# Mutations at a nanobody interface with a DUF4142 domain protein

The target is a DUF4142 domain-containing protein from Alphaproteobacteria, and the binder is a nanobody, a single antibody domain that reaches its target through three loops, CDR1 to CDR3.

Target sequence: MRVTVAVLAFAAALAIPAYTENAGGPASSSKAPNGQTGLSQQDKQFLEYAAQDNQAEIQTCLLAEKLAQAPAVKAFARLMVDDHVQIESQLAATGSAESVNLPNGVGQEGQKTLSSLEPLNGPDFDREFLKDQIQDHSHDVQRYDHESHTSRNDTVLHYVNETLPILKQHLALAEAVQTSLQGGQPRAVASGSGSPGPNGKE

Starting nanobody sequence: EVQLVESGGGLVQPGGSLRLSCAASDYRFLIYSAGWYRQAPGKGREFVAAIHNYGSTEYADSVKGRFTISRDNSKNTVYLQMNSLRAEDTAVYYCAAKLVGRPNTRYWGQGTQVTVSS

A model of the two together, with the target as the first chain:
């Protein structure tokens, strides 16, 4: 009996203008509104969260490139490093444009993640790493989506609208890689011809 | 793994200035915190200055107000501007880099000599 996993594909063909200045007439201050309008407290807190979260993602995935066992997990981790290094550059530029001193490091949560993963190896590493990736990207998709609907700062919105689709792709890929590792489980067999179960964690 | 190459050392009179540079081989320089250490003859290696991934800085008390650390991520380079140099600043200066959040991973340059004497 196959377990049918209903994959809900959200074909969100959202024609979201990534960066829309009002084009209705000659704009006088379209370049950098941050110095005049300021940054909301919500926008500032979002950027501070994103900075440490993104560096934590980079460092966690560098660890996974080294420690992961499955080739699919290593390839996923390499993609995460490449994409999140580009996101880090965009965050640095966004913080500079808004005159925000972004916090350094991976944060306390990032440090906990690194510490919990570093002693693992083999399939245990792969499983826990993918669980972390799905959890973190799920949370980030929700947080970036919320910011995309509530921010009134064009620079922050540009960053969020460029980044959110990438995070959604990352989440979907992490889930697909996790499923591919679980698909290695042997199917149940008739009792008369039984074989040992899959790897016994008994 | 990153390679670090220091330059800009030399001989200078007390009260003078030098600017040290450290070029990193890794174009993804934002993944590192970087810093400078120094070692005078017969002494241990001591901290001078650090700069973190988004630009915040730390200084040893002995150099505050005289030395400025900076980074240029587009050039994968960290700098140490040293002003008001004193004889006790004489040392080999080492560039260091560390992966952010990884306490046991530190890379070192080969060092550049700074000599302050009249």
């Amino acid at each position: 009996m196959r377990v049918t996993v209903a994959v809900l594909a959200f074909a969100a063909a959202l024609a979201i203008p990534a960066y829309t200045e009002n084009a209705g007439g000659p704009a006088s201050s379209s370049k950098a509104p941050n110095g005049q309008t300021g940054l909301s407290q919500q926008d500032k807190q979002f950027l501070e969260y994103a900075a440490q979260d993104n560096q934590a993602e980079i460092q966690t995935c560098l660890l996974a490139e080294k420690l992961a066992q499955a080739p699919a997990v290593k390839a996923f981790a390499r993609l995460m490093v490449d994409d999140h290094v580009q996101i880090e550059s965009q965050l640095a530029a966004t913080g500079s444009a808004e005159s925000v001193n972004l916090p350094n490091g991976v944060g306390q949560e990032g440090q906990k993640t690194l510490s919990s993963l570093e002693p693992l190896n083999g399939p245990d590493f792969d499983r826990e790493f993918l669980k972390d990736q799905i959890q973190d990207h799920s949370h980030d998709v929700q947080r970036y989506d919320h910011e995309s609907h509530t921010s009134r700062n064009d620079t922050v919105l540009h960053y969020v609208n460029e980044t959110l689709p990438i995070l959604k792709q990352h989440l979907a890929l992490a889930e697909a890689v996790q499923t591919s590792l679980q698909g290695g489980q042997p199917r149940a067999v008739a009792s008369g011809s039984g074989s040992p179960g899959p790897n016994g964690k008994e | 793994e990153v390679q670090l190459v220091e330059s800009g050392g030399g001989l200078v009179q007390p009260g003078g200035s030098l600017r040290l540079s450290c070029a990193a081989s890794d174009y993804r320089f934002l993944i590192y915190s970087a810093g400078w250490y120094r070692q005078a003859p017969g002494k241990g290696r001591e901290f001078v200055a650090a700069i973190h991934n988004y630009g915040s800085t730390e200084y040893a008390d002995s150099v505050k107000g005289r030395f400025t650390i900076s980074r240029d991520n587009s050039k994968n380079t960290v700098y140490l501007q040293m002003n008001s140099l004193r004889a006790e600043d004489t040392a080999v200066y080492y560039c260091a880099a560390k992966l952010v959040g990884r306490p046991n991973t530190r890379y070192w340059g080969q060092g550049t000599q700074v000599t302050v004497s009249s």

Residues are numbered sequentially along each chain as shown. Every structure here is modelled, and every gain, loss or absence of change is a computed estimate, not a measurement.

The modelled site on the target combines helical surface with a loop. The helices offer greasy residues such as A51, L62, A92 and L114, polar Q55, Q59 and Q111, and acidic E88. The loop runs from L102 to V106. In the starting design, CDR1 lies along the helices, CDR2 reaches E88 and the loop, and CDR3 sits near Q55, Q59, Q111 and L114. Each mutant below carries one mutation and is compared with the best design so far.

## I31F in CDR1

The mutation I31F is expected to hurt binding badly, so I31 stays. In the starting design, the backbone of I31 hydrogen-bonds to the target's Q59. The model finds no placement of the F31 mutant that can be trusted, so its new contacts are unknown. Phenylalanine is larger than isoleucine and has a rigid ring, which may be hard to accommodate here.

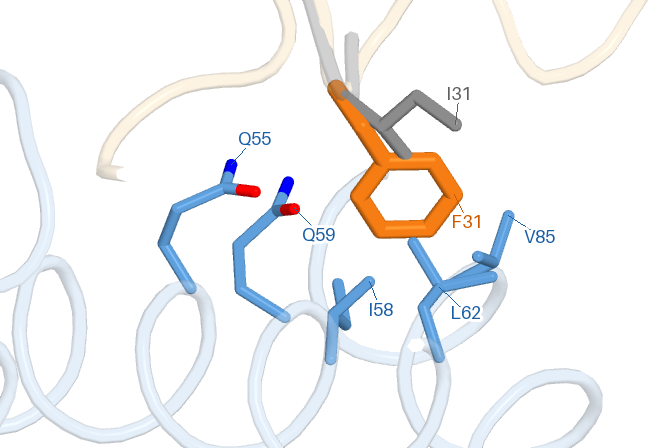
I31F laid onto the earlier design's pose, with the old side chain gray, the new one orange and the target's Q55, I58, Q59, L62 and V85 blue. In every panel, a dashed line is a polar contact in that particular model; the text follows the consensus of the predictions, so the two can differ.

## L99H in CDR3

L99H is also expected to hurt, and by a large margin; the best design so far keeps L99. This leucine makes only slight contact with the target's Q59 and L62. With histidine, the modelled complex is too uncertain to read. Swapping a greasy side chain for a polar ring probably suits the neighborhood of L62 less well, though such light contact does not explain so large a loss.

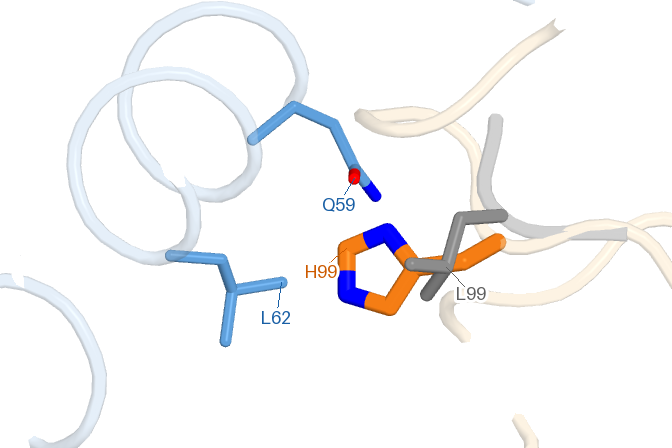
L99H laid onto the earlier design's pose, with the target's Q59 and L62.

## G55R in CDR2

For G55R the prediction is a severe loss, and the glycine is retained. G55 has no side chain and only grazes the target's N104. Arginine adds a long, positively charged one, and no reliable arrangement of the mutant emerges. The likeliest problem is bulk at a position where the design has none.

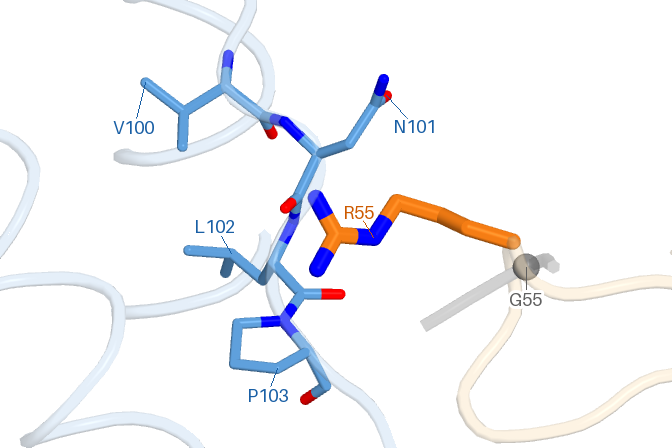
G55R laid onto the earlier design's pose, with the target's V100, N101, L102 and P103.

## I31Y in CDR1

I31Y is expected to be far worse than the best design so far, which therefore remains unchanged. The residue being replaced contributes a backbone hydrogen bond to the target's Q59, a bond that does not depend on its side chain. Y31 has no dependable modelled pose, so whether that bond survives cannot be said. Tyrosine is, like phenylalanine, a large aromatic residue, and its size may again be the difficulty.

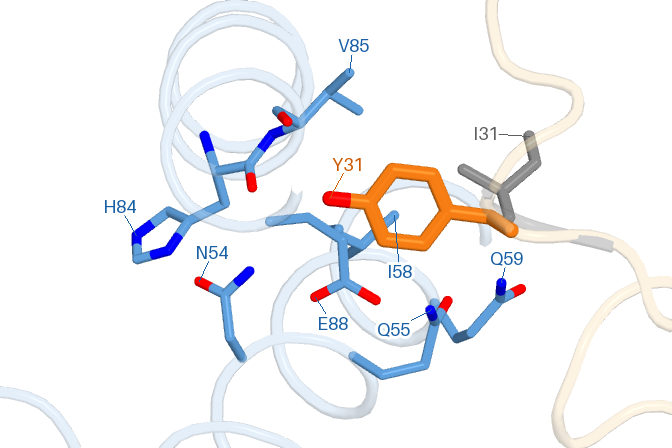
I31Y laid onto the earlier design's pose, with the target's N54, Q55, I58, Q59, H84, V85 and E88.

## G101V in CDR3

The mutation G101V is expected to hurt greatly, and G101 is kept. Its backbone hydrogen-bonds to the target's Q111. Valine could in principle offer the same backbone bond, but the mutant's predicted position is not trustworthy. Valine is bulkier and its backbone less flexible than glycine's, so the loop may no longer settle into the same shape.

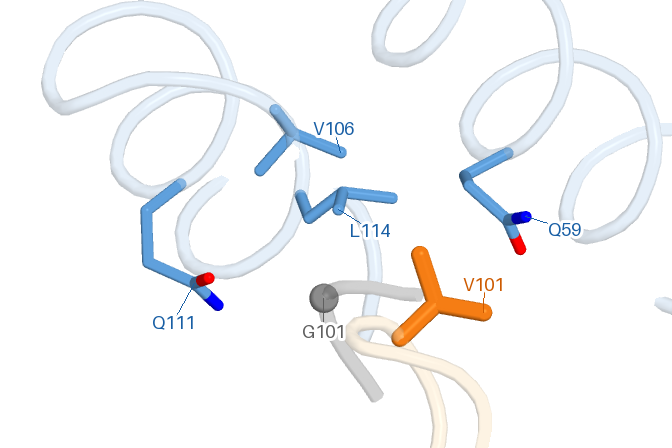
G101V laid onto the earlier design's pose, with the target's Q59, V106, Q111 and L114.

## I31T in CDR1

I31T, too, is expected to cause a large loss; isoleucine stays in the best design so far. Threonine is close to isoleucine in shape but smaller and more polar. The starting residue's backbone bond to the target's Q59 cannot be checked in the mutant, whose placement is unclear. Here excess size cannot be the reason; lost greasy surface is more plausible.

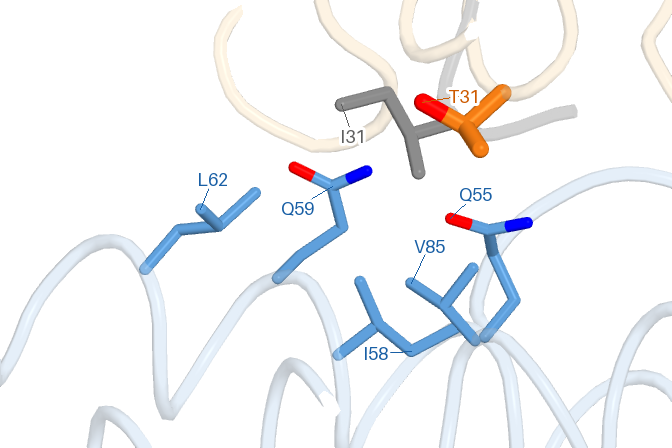
I31T laid onto the earlier design's pose, with the target's Q55, I58, Q59, L62 and V85.

## L30V in CDR1

L30V is expected to hurt, plainly but less drastically than the mutations above, so L30 remains. L30 bonds through its backbone to the target's Q55 and rests its side chain against E88. V30 keeps the contact with E88 but loses the bond to Q55.

Other contacts shift as well. The binder's Y27 gains a hydrogen bond to the target's D82, Y54 now touches L91, and the backbone of V100 bonds to Q59. In exchange, I31 loses its backbone bond to Q59, and N53 loses its contact with N104 and its bond to the backbone of G105. The smaller valine may hold CDR1 less well, and the gains do not appear to make up for the losses.

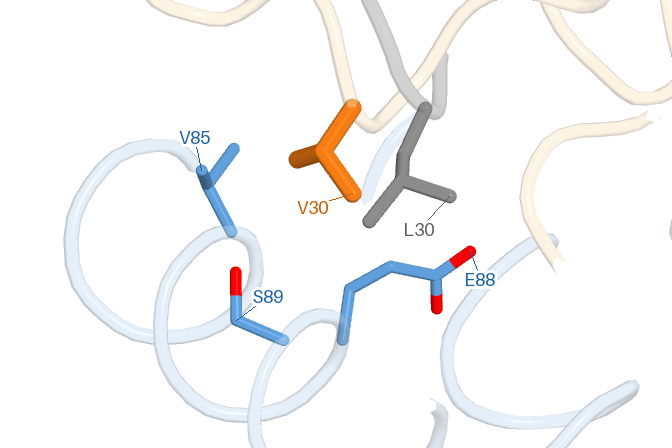
Close-up of L30V with the target's V85, E88 and S89.

## R102N in CDR3

R102N is predicted to weaken the design severely, and the arginine is kept. R102 lies against the target's L114, using the greasy part of its long side chain. Asparagine is much shorter and uncharged, and the mutant has no modelled pose worth interpreting. A plausible reason is that N102 cannot cover L114 as the arginine does.

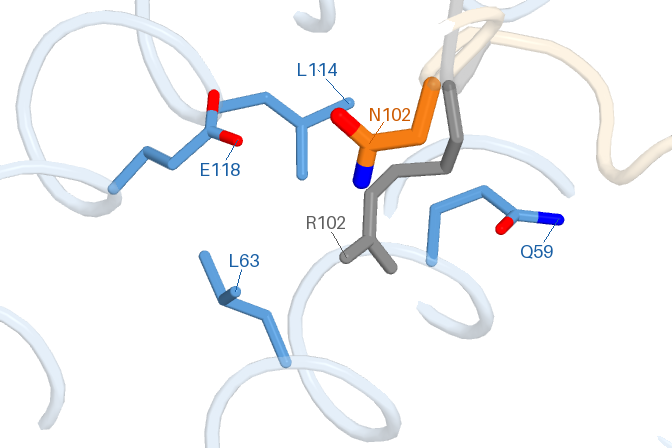
Close-up of R102N with the target's Q59, L63, L114 and E118.

## L99Q in CDR3

L99Q is expected to hurt badly, leaving L99 in place. Glutamine is similar in length to leucine but ends in a polar amide. The original side chain lightly meets the target's Q59 and L62; what Q99 would meet is unresolved. Since length is roughly preserved, the loss of greasy character is the simpler suspect.

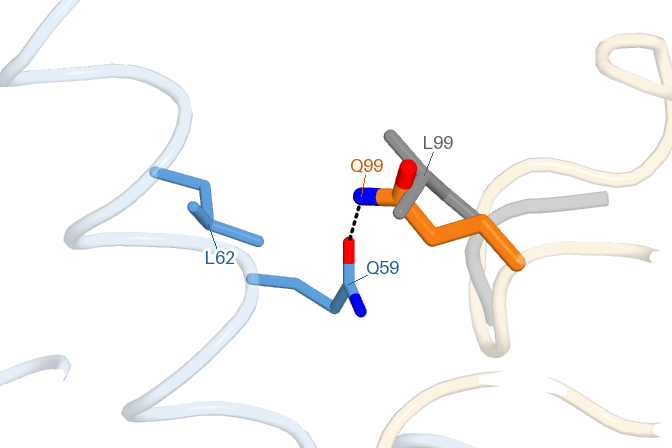
Close-up of L99Q with the target's Q59 and L62.

## S56P in CDR2

With S56P, a large loss is expected, and S56 is retained. The serine hydrogen-bonds to the target's N104. Proline has no hydroxyl with which to replace that bond, and it also stiffens the backbone. Either change could contribute, but the mutant's pose is too doubtful to separate them.

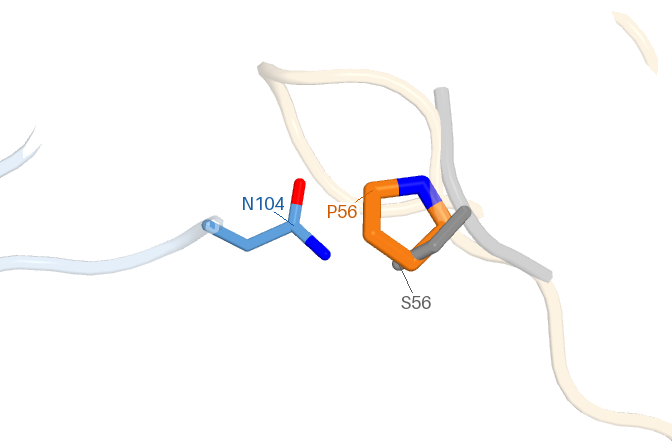
S56P laid onto the earlier design's pose, with the target's N104.

## L99S in CDR3

L99S is expected to be much worse than the best design so far, which carries on with leucine. Serine is both smaller and more polar, so it offers little to the target's L62, which L99 touches lightly along with Q59. No convincing complex is predicted for S99. The loss of greasy surface may matter, perhaps within CDR3 itself as much as against the target.

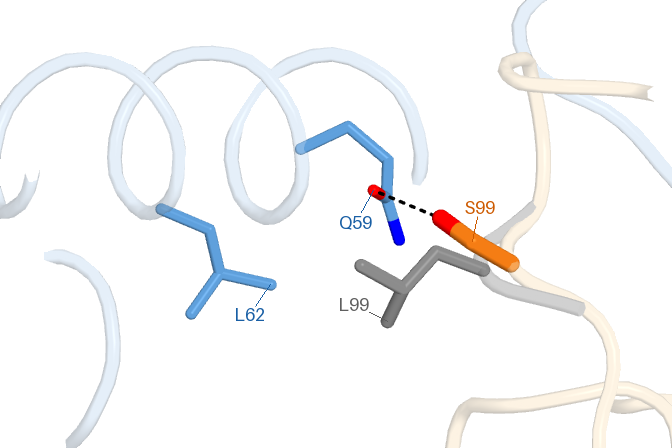
Close-up of L99S with the target's Q59 and L62.

## Y54M in CDR2

Y54M is expected to help, and M54 is carried forward into the best design so far. Y54 touches the target's A51, E88, A92 and L102, hydrogen-bonds to E88, and makes a backbone bond to N104. M54 gives up the bond to E88 and the contact with A51. It keeps the backbone bond to N104 and its contacts with E88, A92 and L102, and adds P103 and N104. Elsewhere, the binder's I31 now touches L62.

Methionine is greasy and flexible, which may let it follow the mixed surface of helix and loop better than a rigid aromatic ring, at the price of one polar bond.

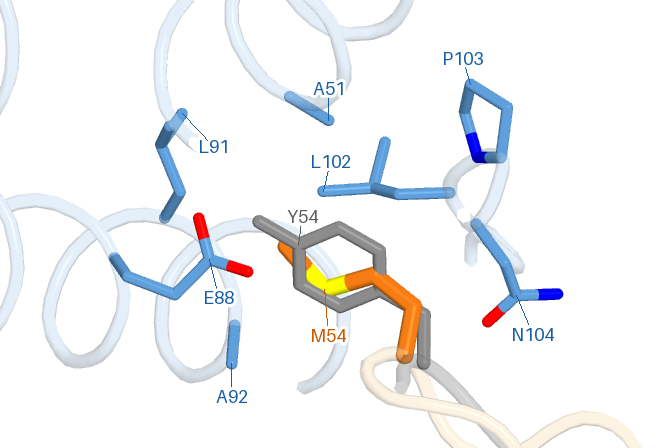
Close-up of Y54M with the target's A51, E88, L91, A92, L102, P103 and N104.

## N53L in CDR2

Made in the design that now carries M54, N53L is expected to hurt badly, so N53 stays. The asparagine side chain hydrogen-bonds to the target's E88 and to the backbone of G105, and it also touches N104. Leucine cannot form either hydrogen bond, which is a likely reason for the loss, although the mutant itself has no reliable pose.

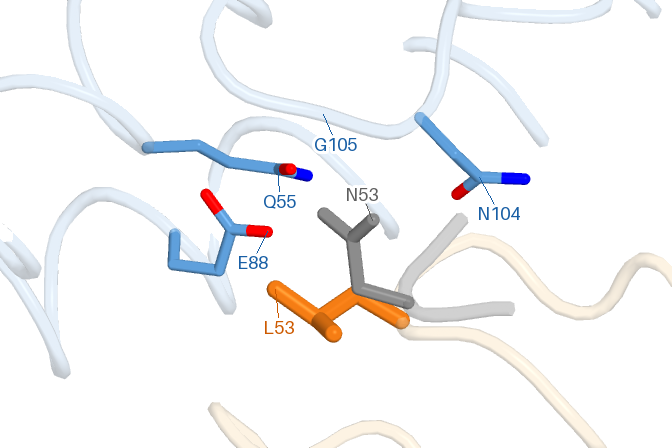
Close-up of N53L with the target's Q55, E88, N104 and G105.

## L99A in CDR3

L99A is expected to produce another large loss, and L99 is kept. Alanine remains nonpolar but is much smaller than leucine, whose own contact with the target's Q59 and L62 is slight. The modelled position of A99 is unreliable. This mutant suggests that lacking polarity is not enough and that leucine's bulk matters too.

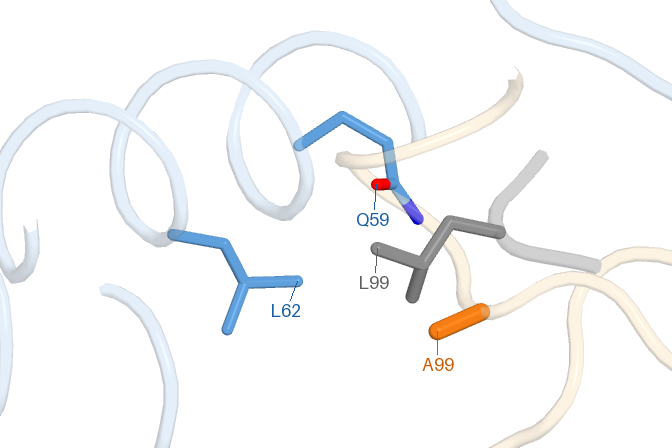
L99A laid onto the earlier design's pose, with the target's Q59 and L62.

## S56M in CDR2

S56M is expected to hurt severely; the best design so far retains serine. S56 is small and hydrogen-bonds to the target's N104. Methionine is larger and lacks the hydroxyl, so that bond would probably be lost. The model does not settle on a pose that would show what replaces it.

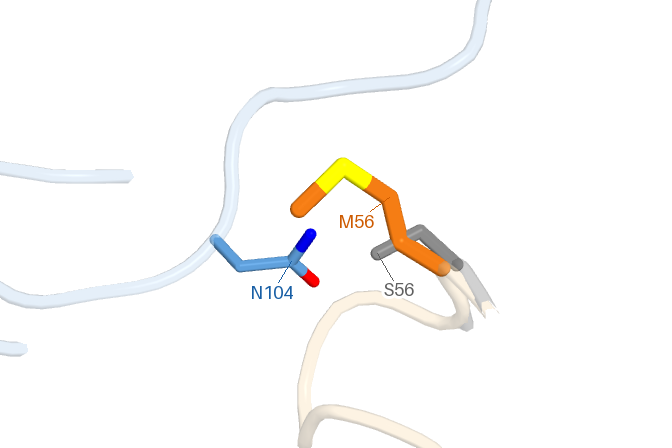
S56M laid onto the earlier design's pose, with the target's N104.

## H52G in CDR2

H52G is expected to help, and G52 joins M54 in the best design so far. H52 lies against the target's N104, whereas G52 scarcely meets it. The binder's N53 also loses its contact with N104, and S56 loses its hydrogen bond there.

The listed contacts therefore do not explain the gain, since they only shrink. One possibility is that removing the histidine ring relieves crowding beside the loop.

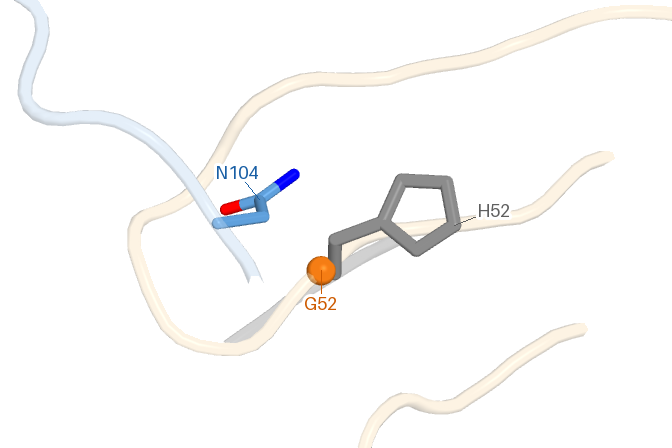
Close-up of H52G with the target's N104.

## L30K in CDR1

Tested alongside M54 and G52, L30K is expected to hurt badly, so the leucine remains. L30 bonds through its backbone to the target's Q55 and lies against E88 and S89. Lysine's positive charge might seem suited to acidic E88, yet no dependable pose supports such a pairing. Losing leucine's greasy side chain may cost more than the charge could return.

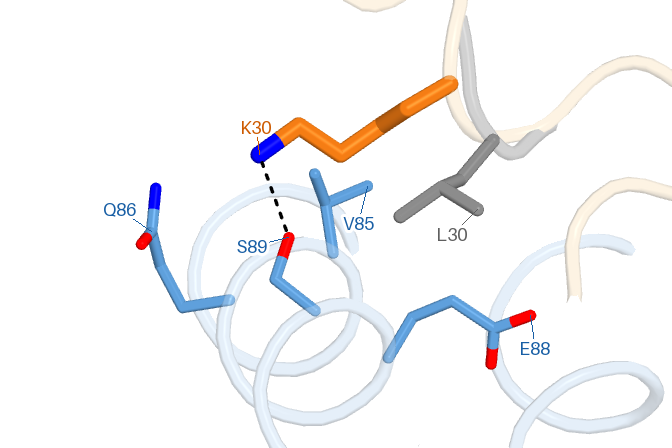
Close-up of L30K with the target's V85, Q86, E88 and S89.

## The final design

The overall best design is the starting nanobody with H52G/Y54M, and it is expected to bind far better than the start. Its modelled interface carries moderate confidence.

Final nanobody sequence: EVQLVESGGGLVQPGGSLRLSCAASDYRFLIYSAGWYRQAPGKGREFVAAIGNMGSTEYADSVKGRFTISRDNSKNTVYLQMNSLRAEDTAVYYCAAKLVGRPNTRYWGQGTQVTVSS

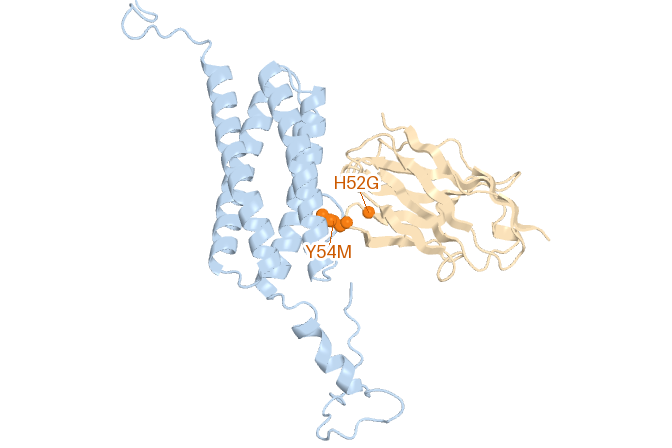
The whole final complex, with the target pale blue, the binder pale orange and the side chains that differ from the start shown as orange spheres.

## What this target wants from a binder

The predictions favor a greasy CDR1 tip. Leucine is preferred at 30, where both the smaller valine and the charged lysine lose. Isoleucine is preferred at 31, where larger aromatics and smaller, polar threonine all fail. In the final model, I31 touches the target's I58 and L62, and both residues make backbone bonds to the helix, to Q55 and Q59.

In CDR2, the predictions favor keeping N53, whose side chain bonds to E88 and the backbone of G105, and a flexible, greasy methionine at 54, which spans A51, E88, A92 and the loop from L102 to N104. Glycine is favored over histidine at 52, for reasons the contacts leave open. Arginine at G55 is best avoided. Serine is preferred to proline or methionine at 56, but its bond to N104 cannot be the whole reason, because that bond disappears when H52G improves the design.

In CDR3, the advice is to keep a bulky, greasy leucine at 99, since histidine, glutamine, serine and alanine all lose, even though its direct contact is slight. Glycine is favored over valine at 101, where the backbone meets Q111, and a long arginine over a short asparagine at 102, where it covers L114.

The broader lesson is that counting contacts is not enough: a mutation that removes some can still be predicted to help, and a residue that scarcely meets the target can still be hard to replace.